# Shaping a minibinder for ribosomal protein L4

The starting design is a 75-residue, largely helical minibinder with no settled place on its target, a sequence from the 50S ribosomal protein L4 of Staphylococcus aureus. All structures and outcomes here are computed by a structure prediction model, and real binding may differ.

Target: KMRRLALRSALSFKVQENGLTVVDAFNFEAPKTKELKNVLSTLEQPKKVLVVTENEDVNVELSARNIPGVQVTTAKGLNVLDITNADSLVITEAAANKVEEVLG

Starting design: QSHGSSAARFIRVLLRRFIARMEEEGGEEAIREAMERGIRELRQKYPKSIARFLILIFRDAVEEAIAEFRRRRAQ

Folding the sequences together gives this model.
């Protein structure tokens, strides 16, 4: 209960900073750093980015390894520290649904 | 390839409208109506799963704004 409230508060604050973007999905069949950089280049705050996927996605993680300032986590792994440290949060539609189920 | 949209910008617009209405007319009915209007706009703009997530965030921001408004009036 208290962890859920803290997480919800952190997400709300991030939204008020214009630091939340929702994407359909990445759909990577292999690591694709250039494609990931392309998606992230559309963000208003491109510095430190936290990417949230529904489940572990090795192709997204490997794609992000070569991009400075990008961290990848799952909906279940999402935590207050990572949200607070990020300048921008990018969440897939599937991850958003999972987070809502946990926090709702 | 999928591309994102900035949900945060839209929620900020909705929050500003909510706060403006609450400051102008701070009764419980007016606050409820302003919140419901924001929720309806989120449902109209986004797919159901995304709207539910964004509504969760919007409601939390609204509750904080209400608490802040009430603190100012209690002084």
């Amino acid at each position: 209960k208290m962890r859920r409230l803290a997480l919800r508060s952190a997400l709300s604050f991030k939204v008020q900073e214009n630091g939340l973007t929702v994407v359909d999905a990445f759909n990577f069949e292999a690591p694709k750093t250039k494609e990931l950089k392309n998606v992230l280049s559309t963000l208003e705050q491109p510095k430190k980015v936290l990417v949230v996927t529904e489940n572990e996605d090795v192709n997204v993680e490997l794609s992000a390894r070569n991009i400075p300032g990008v961290q990848v986590t799952t909906a279940k792994g999402l935590n207050v520290l990572d949200i607070t440290n990020a300048d921008s949060l990018v969440i897939t539609e599937a991850a958003a649904n999972k987070v809502e189920e946990v926090l709702g | 390839q999928s591309h994102g949209s900035s949900a945060a910008r839209f929620i900020r617009v909705l929050l500003r409208r909510f706060i403006a209405r609450m400051e102008e007319e701070g009764g419980e009915e007016a606050i409820r109506e302003a919140m419901e209007r924001g929720i309806r706009e989120l449902r109209q703009k986004y797919p159901k799963s995304i709207a539910r997530f964004l509504i969760l965030i919007f409601r939390d921001a609204v509750e904080e704004a209400i608490a802040e408004f009430r603190r100012r009036r209690a002084q």

## The binder's helices and short strand

What happens when the binder takes p.Ile11His in its first helix and p.Arg52Met in its third, where neither old residue has a dependable contact? The mutant is predicted to bind worse. It too lacks a reliable pose, so contacts cannot say why.

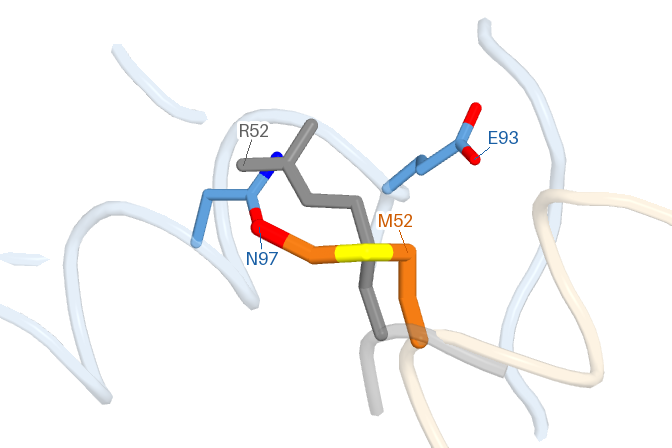
Close-up of p.Arg52Met near target Glu93 and Asn97, with the old binder laid onto the new pose (old side chain gray, new orange, target blue). In every panel, a dashed line is a polar contact in that particular model; the text counts only contacts that most of the models share.

Ala7, in the first helix, has no established partner either, so how does p.Ala7Phe fare? By the model, it is less likely to bind. Even with an aromatic ring on offer, the binder remains unplaced.

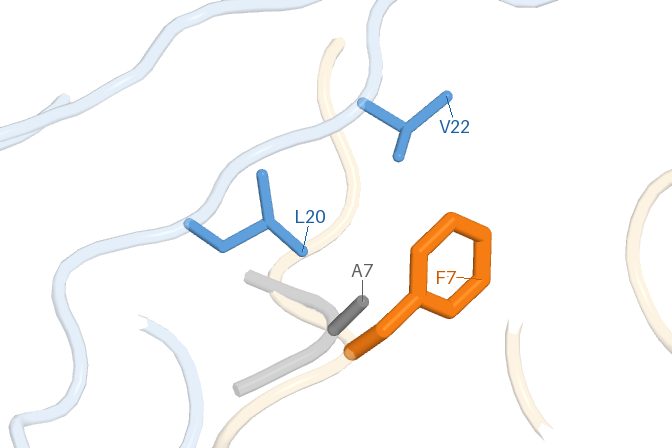
p.Ala7Phe with target Leu20 and Val22.

What about p.Gly4Val in the short strand and p.Arg12Leu in the first helix, again at positions without known partners? The pair is predicted to boost binding and enters the best design so far. A pose emerges, with Val4 against target Val23 and Leu12 against target Asn18. Valine may steady the strand and leucine adds nonpolar surface, but their shares cannot be separated.

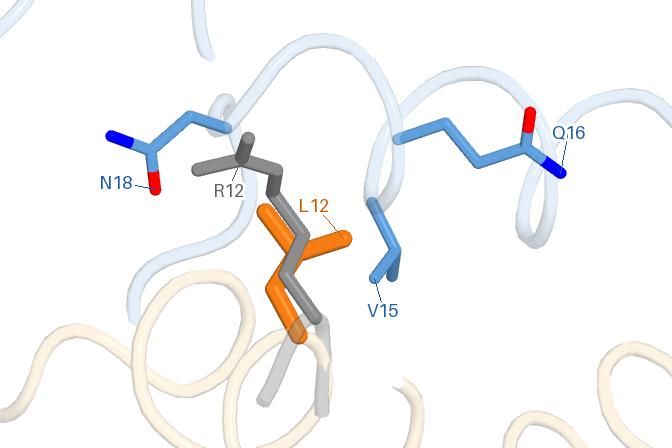
p.Arg12Leu with target Val15, Gln16 and Asn18.

Binder Arg9 now forms a salt bridge with target Glu44 and a backbone hydrogen bond to target Asn18, while Ile31, in the second helix, has no lasting target contact. What follows from p.Arg9Ala with p.Ile31Ala? Predicted binding is essentially unchanged, and neither is kept. Ala9 retains the backbone bond, suggesting that the lost salt bridge contributes little.

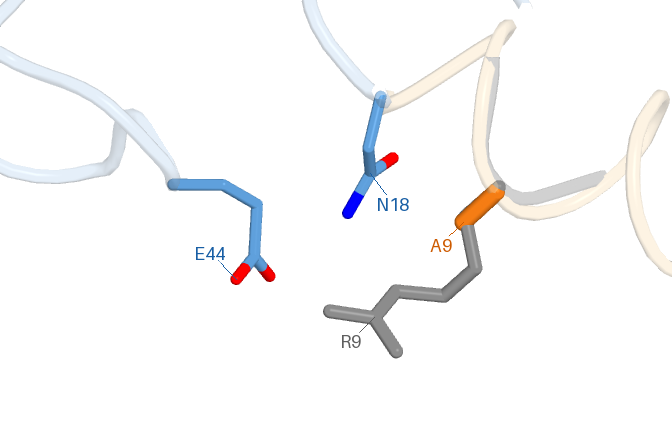
p.Arg9Ala with target Asn18 and Glu44.

## The target's strand edge and neighboring helices

Binder Val4 touches target Val23, while Ala8 nestles against target Val15, Asn18 and Leu20, bonding backbone to backbone with the last. How do p.Val4Gln and p.Ala8Trp affect this? The mutant is far less likely to bind, by the model. The pose dissolves, perhaps because tryptophan cannot fit where backbones lie so close, though glutamine may share the blame.

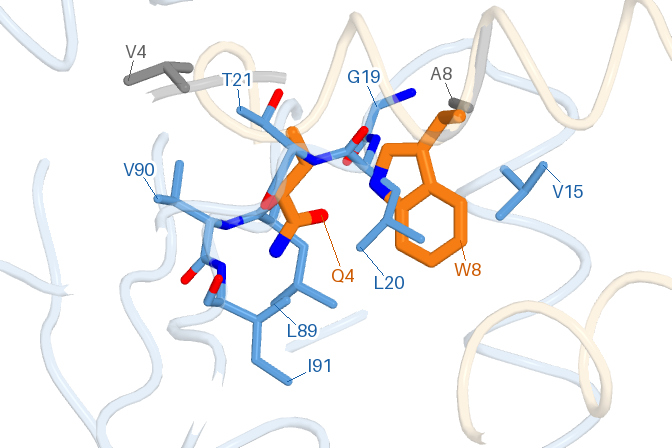
p.Val4Gln and p.Ala8Trp, laid onto the earlier pose, near target Val15, Leu20 and Thr21.

In the binder's third helix, Ile50 leans on target Val22 and Glu93. What does p.Ile50Ser do? It is predicted to diminish binding sharply, and the model can no longer place the binder. A small, polar serine probably fails to cover the valine as isoleucine does.

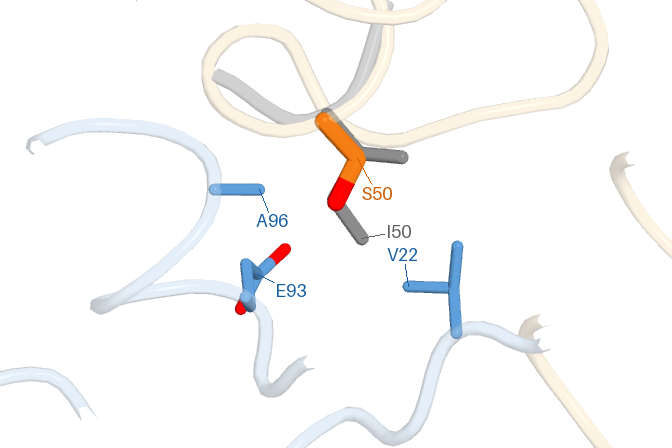
p.Ile50Ser, laid onto the earlier pose, with target Val22, Glu93 and Ala96.

What comes of p.Ala7Met and p.Ser49Asn, given that Ala7 packs and pairs backbones with target Leu20, and Ser49 touches target Asn97? This mutant is predicted to bind much worse and has no dependable pose. Methionine may crowd the paired backbones, but asparagine's part is unknown.

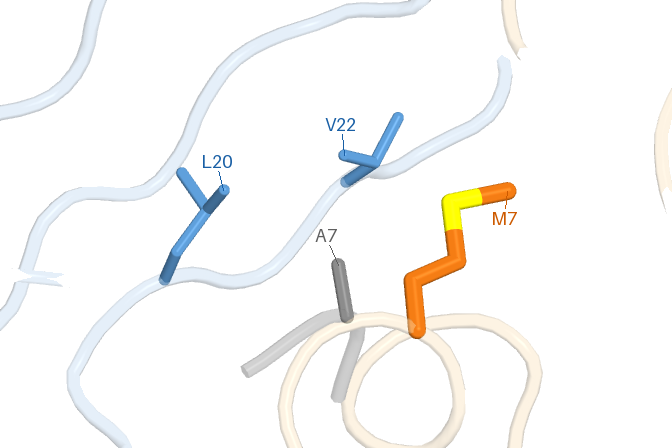
p.Ala7Met with target Leu20 and Val22.

Farther along the third helix, Ile57 covers target Leu11 and Val15, and Ala61 grazes target Ser12. Where do p.Ile57Arg and p.Ala61Pro lead? Binding becomes far less likely in the model, and the pose is lost. Either could be responsible: arginine brings charge to a nonpolar patch, and proline disrupts helices.

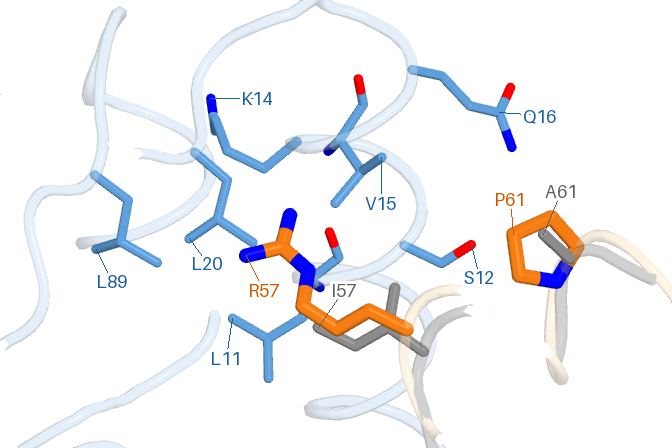
p.Ile57Arg and p.Ala61Pro, laid onto the earlier pose, near target Leu11, Ser12 and Val15.

Ser2, in the binder's opening loop, hydrogen-bonds to the backbone of target Ala25, and Ala8 still adjoins target Val15, Asn18 and Leu20. What is the effect of p.Ser2Glu with p.Ala8Met? They are predicted to diminish binding greatly, leaving no clear pose. Crowding at position 8 is plausible, as is losing serine's bond.

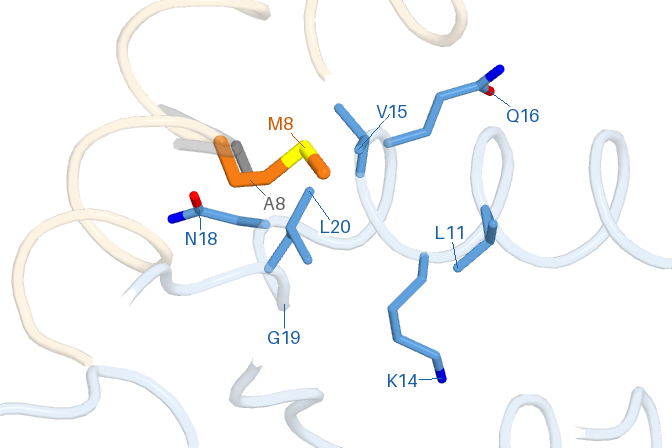
p.Ala8Met, laid onto the earlier pose, with target Val15, Asn18 and Leu20.

And what of p.Ala8Ser at that same site, with p.Leu56Met, where leucine touches target Arg8 and Leu103? The mutant is predicted to bind better, and both mutations are carried forward. Ser8 keeps alanine's contacts and adds hydrogen bonds to the target backbone at Val15, Gly19 and Leu20. Met56 also reaches target Glu100, although binder Phe53 leaves target Leu11. A compact hydroxyl seems suited to exposed backbone, but methionine's reach may also help.

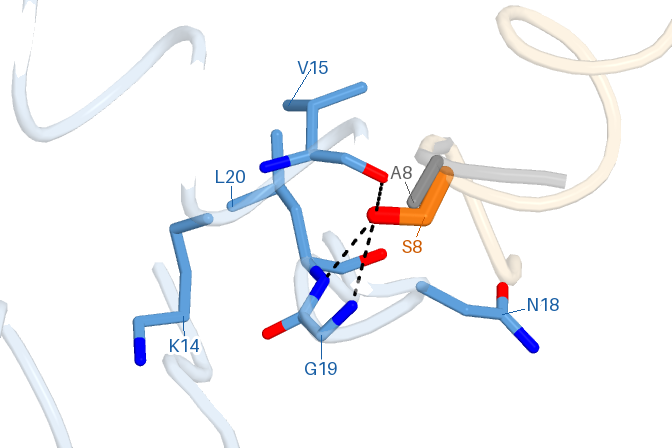
p.Ala8Ser with target Val15, Gly19 and Leu20.

Binder Arg9 engages target Asn18 and Glu44, and Ile50 rests on target Val22 and Glu93. How do p.Arg9Tyr and p.Ile50Glu fare? By the model, the mutant is much less likely to bind, and its placement is uncertain. Glutamate, like serine before it, removes nonpolar cover, and may also repel Glu93.

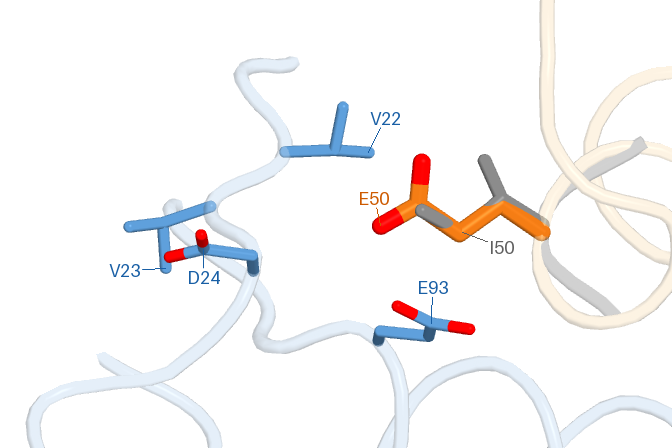
p.Ile50Glu, laid onto the earlier pose, with target Val22 and Glu93.

What if p.Arg9Tyr, again replacing Glu44's partner, comes with p.Ser8Gln, where serine bonds to the target backbone? The pair is predicted to bind worse. A pose survives, which points to Glu50 as the previous mutant's main problem. Tyr9 hydrogen-bonds to target Glu44 but loses the bond to Asn18. Gln8 keeps a bond only to target Leu20, and binder Val4 shifts from target Val23 to Thr21, suggesting that the larger residues displace this segment.

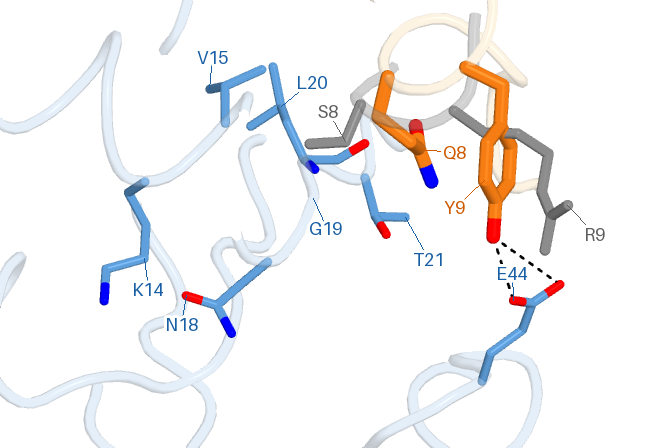
p.Ser8Gln and p.Arg9Tyr with target Gly19, Leu20 and Glu44.

## Across the target's helices and loops

Binder Asp60, in the third helix, forms a salt bridge with target Arg8. What does p.Asp60Ala change? It is predicted to diminish binding. Alanine only brushes target Arg8 and Ser12, so this charge pair, unlike the one at position 9, appears to matter.

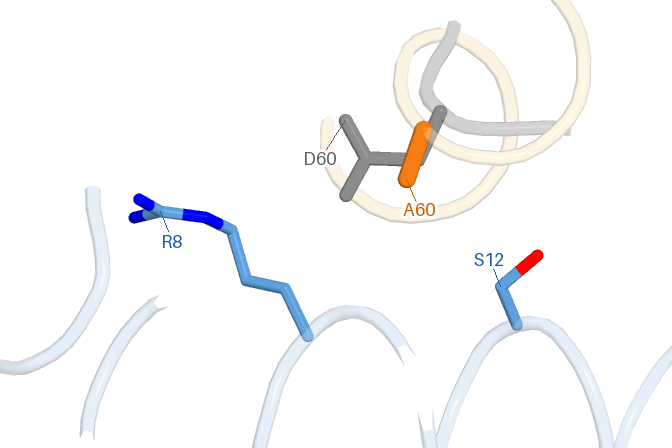
p.Asp60Ala with target Arg8 and Ser12.

Binder Val4 touches target Val23, while Arg52 hydrogen-bonds to target Asn97 and pairs its charge with Glu100. What results from p.Val4Ile and p.Arg52Phe? The mutant is predicted to bind far worse and finds no firm pose. Phenylalanine can replace neither polar interaction, which seems the likelier cause, though even isoleucine's extra carbon could interfere.

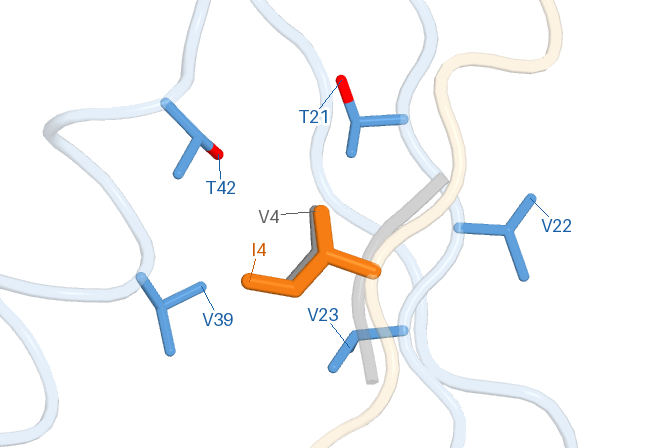
p.Val4Ile with target Thr21, Val23 and Val39.

Binder Ser6, in the strand, skims target Asn18, Leu20 and Thr21, while Ser8 bonds to the nearby target backbone. How do p.Ser6Arg and p.Ser8Leu turn out? A steep fall in binding is predicted, and the pose disappears. Leucine lacks the hydroxyl and adds bulk, again suggesting limited room at position 8, although arginine may contribute.

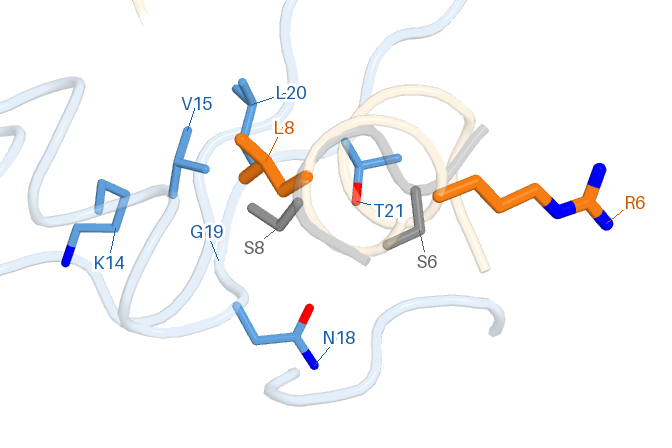
p.Ser6Arg and p.Ser8Leu, laid onto the earlier pose, near target Asn18, Leu20 and Thr21.

Binder Ala61 makes only glancing contact with target Ser12 and Gln16, so what does p.Ala61Leu do? It is predicted to boost binding greatly and joins the best design so far. Leucine packs against target Ser12, Val15 and Gln16, apparently filling space that alanine leaves empty while preserving the helix. Binder Leu12 gains target Val15 and Phe53 regains target Leu11. Some contacts go, including the bond from binder Ser8 to target Val15.

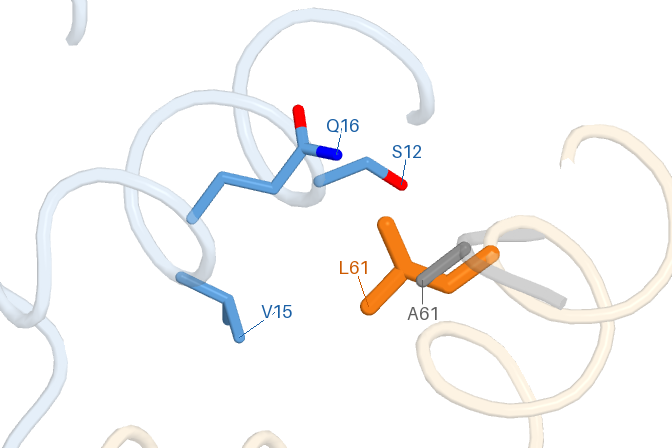
p.Ala61Leu with target Ser12, Val15 and Gln16.

With binder Leu61 on that patch and Ser8 bonded to target Gly19 and Leu20, what follows from p.Ser8Asn and p.Leu61His? The model makes binding far less likely and offers no trustworthy pose. Asparagine may be too large despite its polarity, and histidine may cover Val15 poorly.

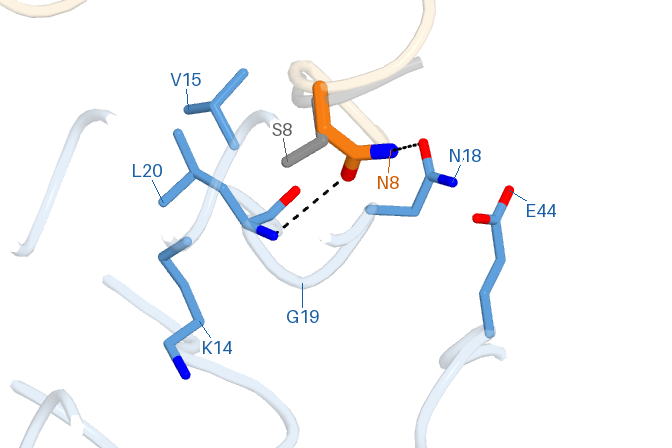
p.Ser8Asn with target Val15, Gly19 and Leu20.

Binder Ser6 lightly touches target Asn18, Leu20, Thr21 and Glu44, while Pro47, in the loop before the third helix, rests on target Glu93. What do p.Ser6Asn and p.Pro47Ser bring? The mutant is predicted to bind better, and both are kept. Asn6 hydrogen-bonds to target Glu44 and Ser47 to target Glu93, while binder Ser49 trades its bond to Glu93 for packing. Both new residues can donate hydrogen bonds to carboxylates, so either may account for the gain.

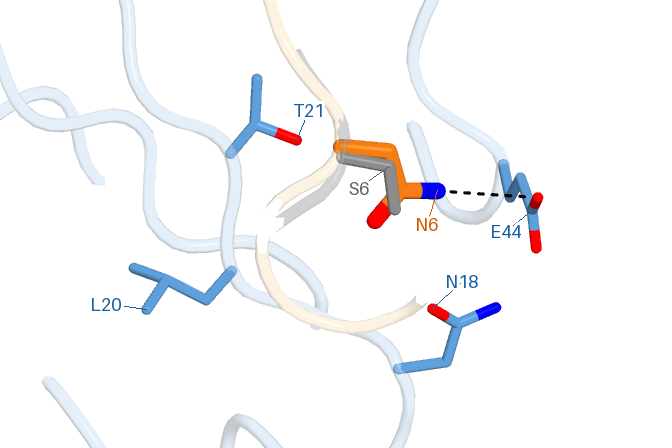
p.Ser6Asn with target Asn18, Thr21 and Glu44.

## The whole interface

That last mutant is the best overall, with a confidently modelled interface, and is predicted to bind far better than the start. It carries p.Gly4Val, p.Ser6Asn, p.Ala8Ser, p.Arg12Leu, p.Pro47Ser, p.Leu56Met and p.Ala61Leu.

Final design: QSHVSNASRFILVLLRRFIARMEEEGGEEAIREAMERGIRELRQKYSKSIARFLIMIFRDLVEEAIAEFRRRRAQ

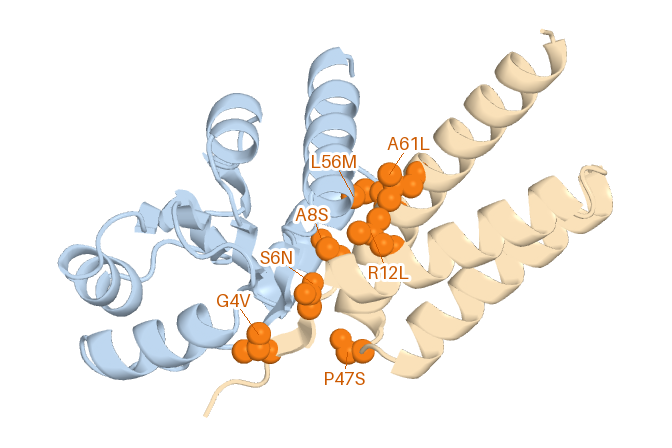
The final complex, target pale blue and binder pale orange, with side chains that differ from the start as orange spheres.

The predictions favor a binder that pairs its backbone with target Leu20, Val22 and Asp24, using small residues at binder positions 7 and 8. Alanine at 7 and serine at 8 serve here, with Val4, now against target Val39, and Leu12 on either side.

They also favor a nonpolar face on the third helix: Ile50 over target Val22, Phe53 and Ile57 over Leu11, Met56 against Leu103, and Leu61 over Ser12, Val15 and Gln16. Around it belong polar partners, with binder Asp60 for target Arg8, Arg52 for Asn97 and Glu100, and hydrogen-bond donors at positions 6 and 47 for Glu44 and Glu93.

Single mutations give the clearest support for Ile50, Asp60 and Leu61. The predictions argue against a polar residue at position 50 or losing the acid at 60. Less certainly, since those mutations came in pairs, they disfavor anything larger than serine at 8, charge at 57, an aromatic ring at 52, and proline or histidine at 61.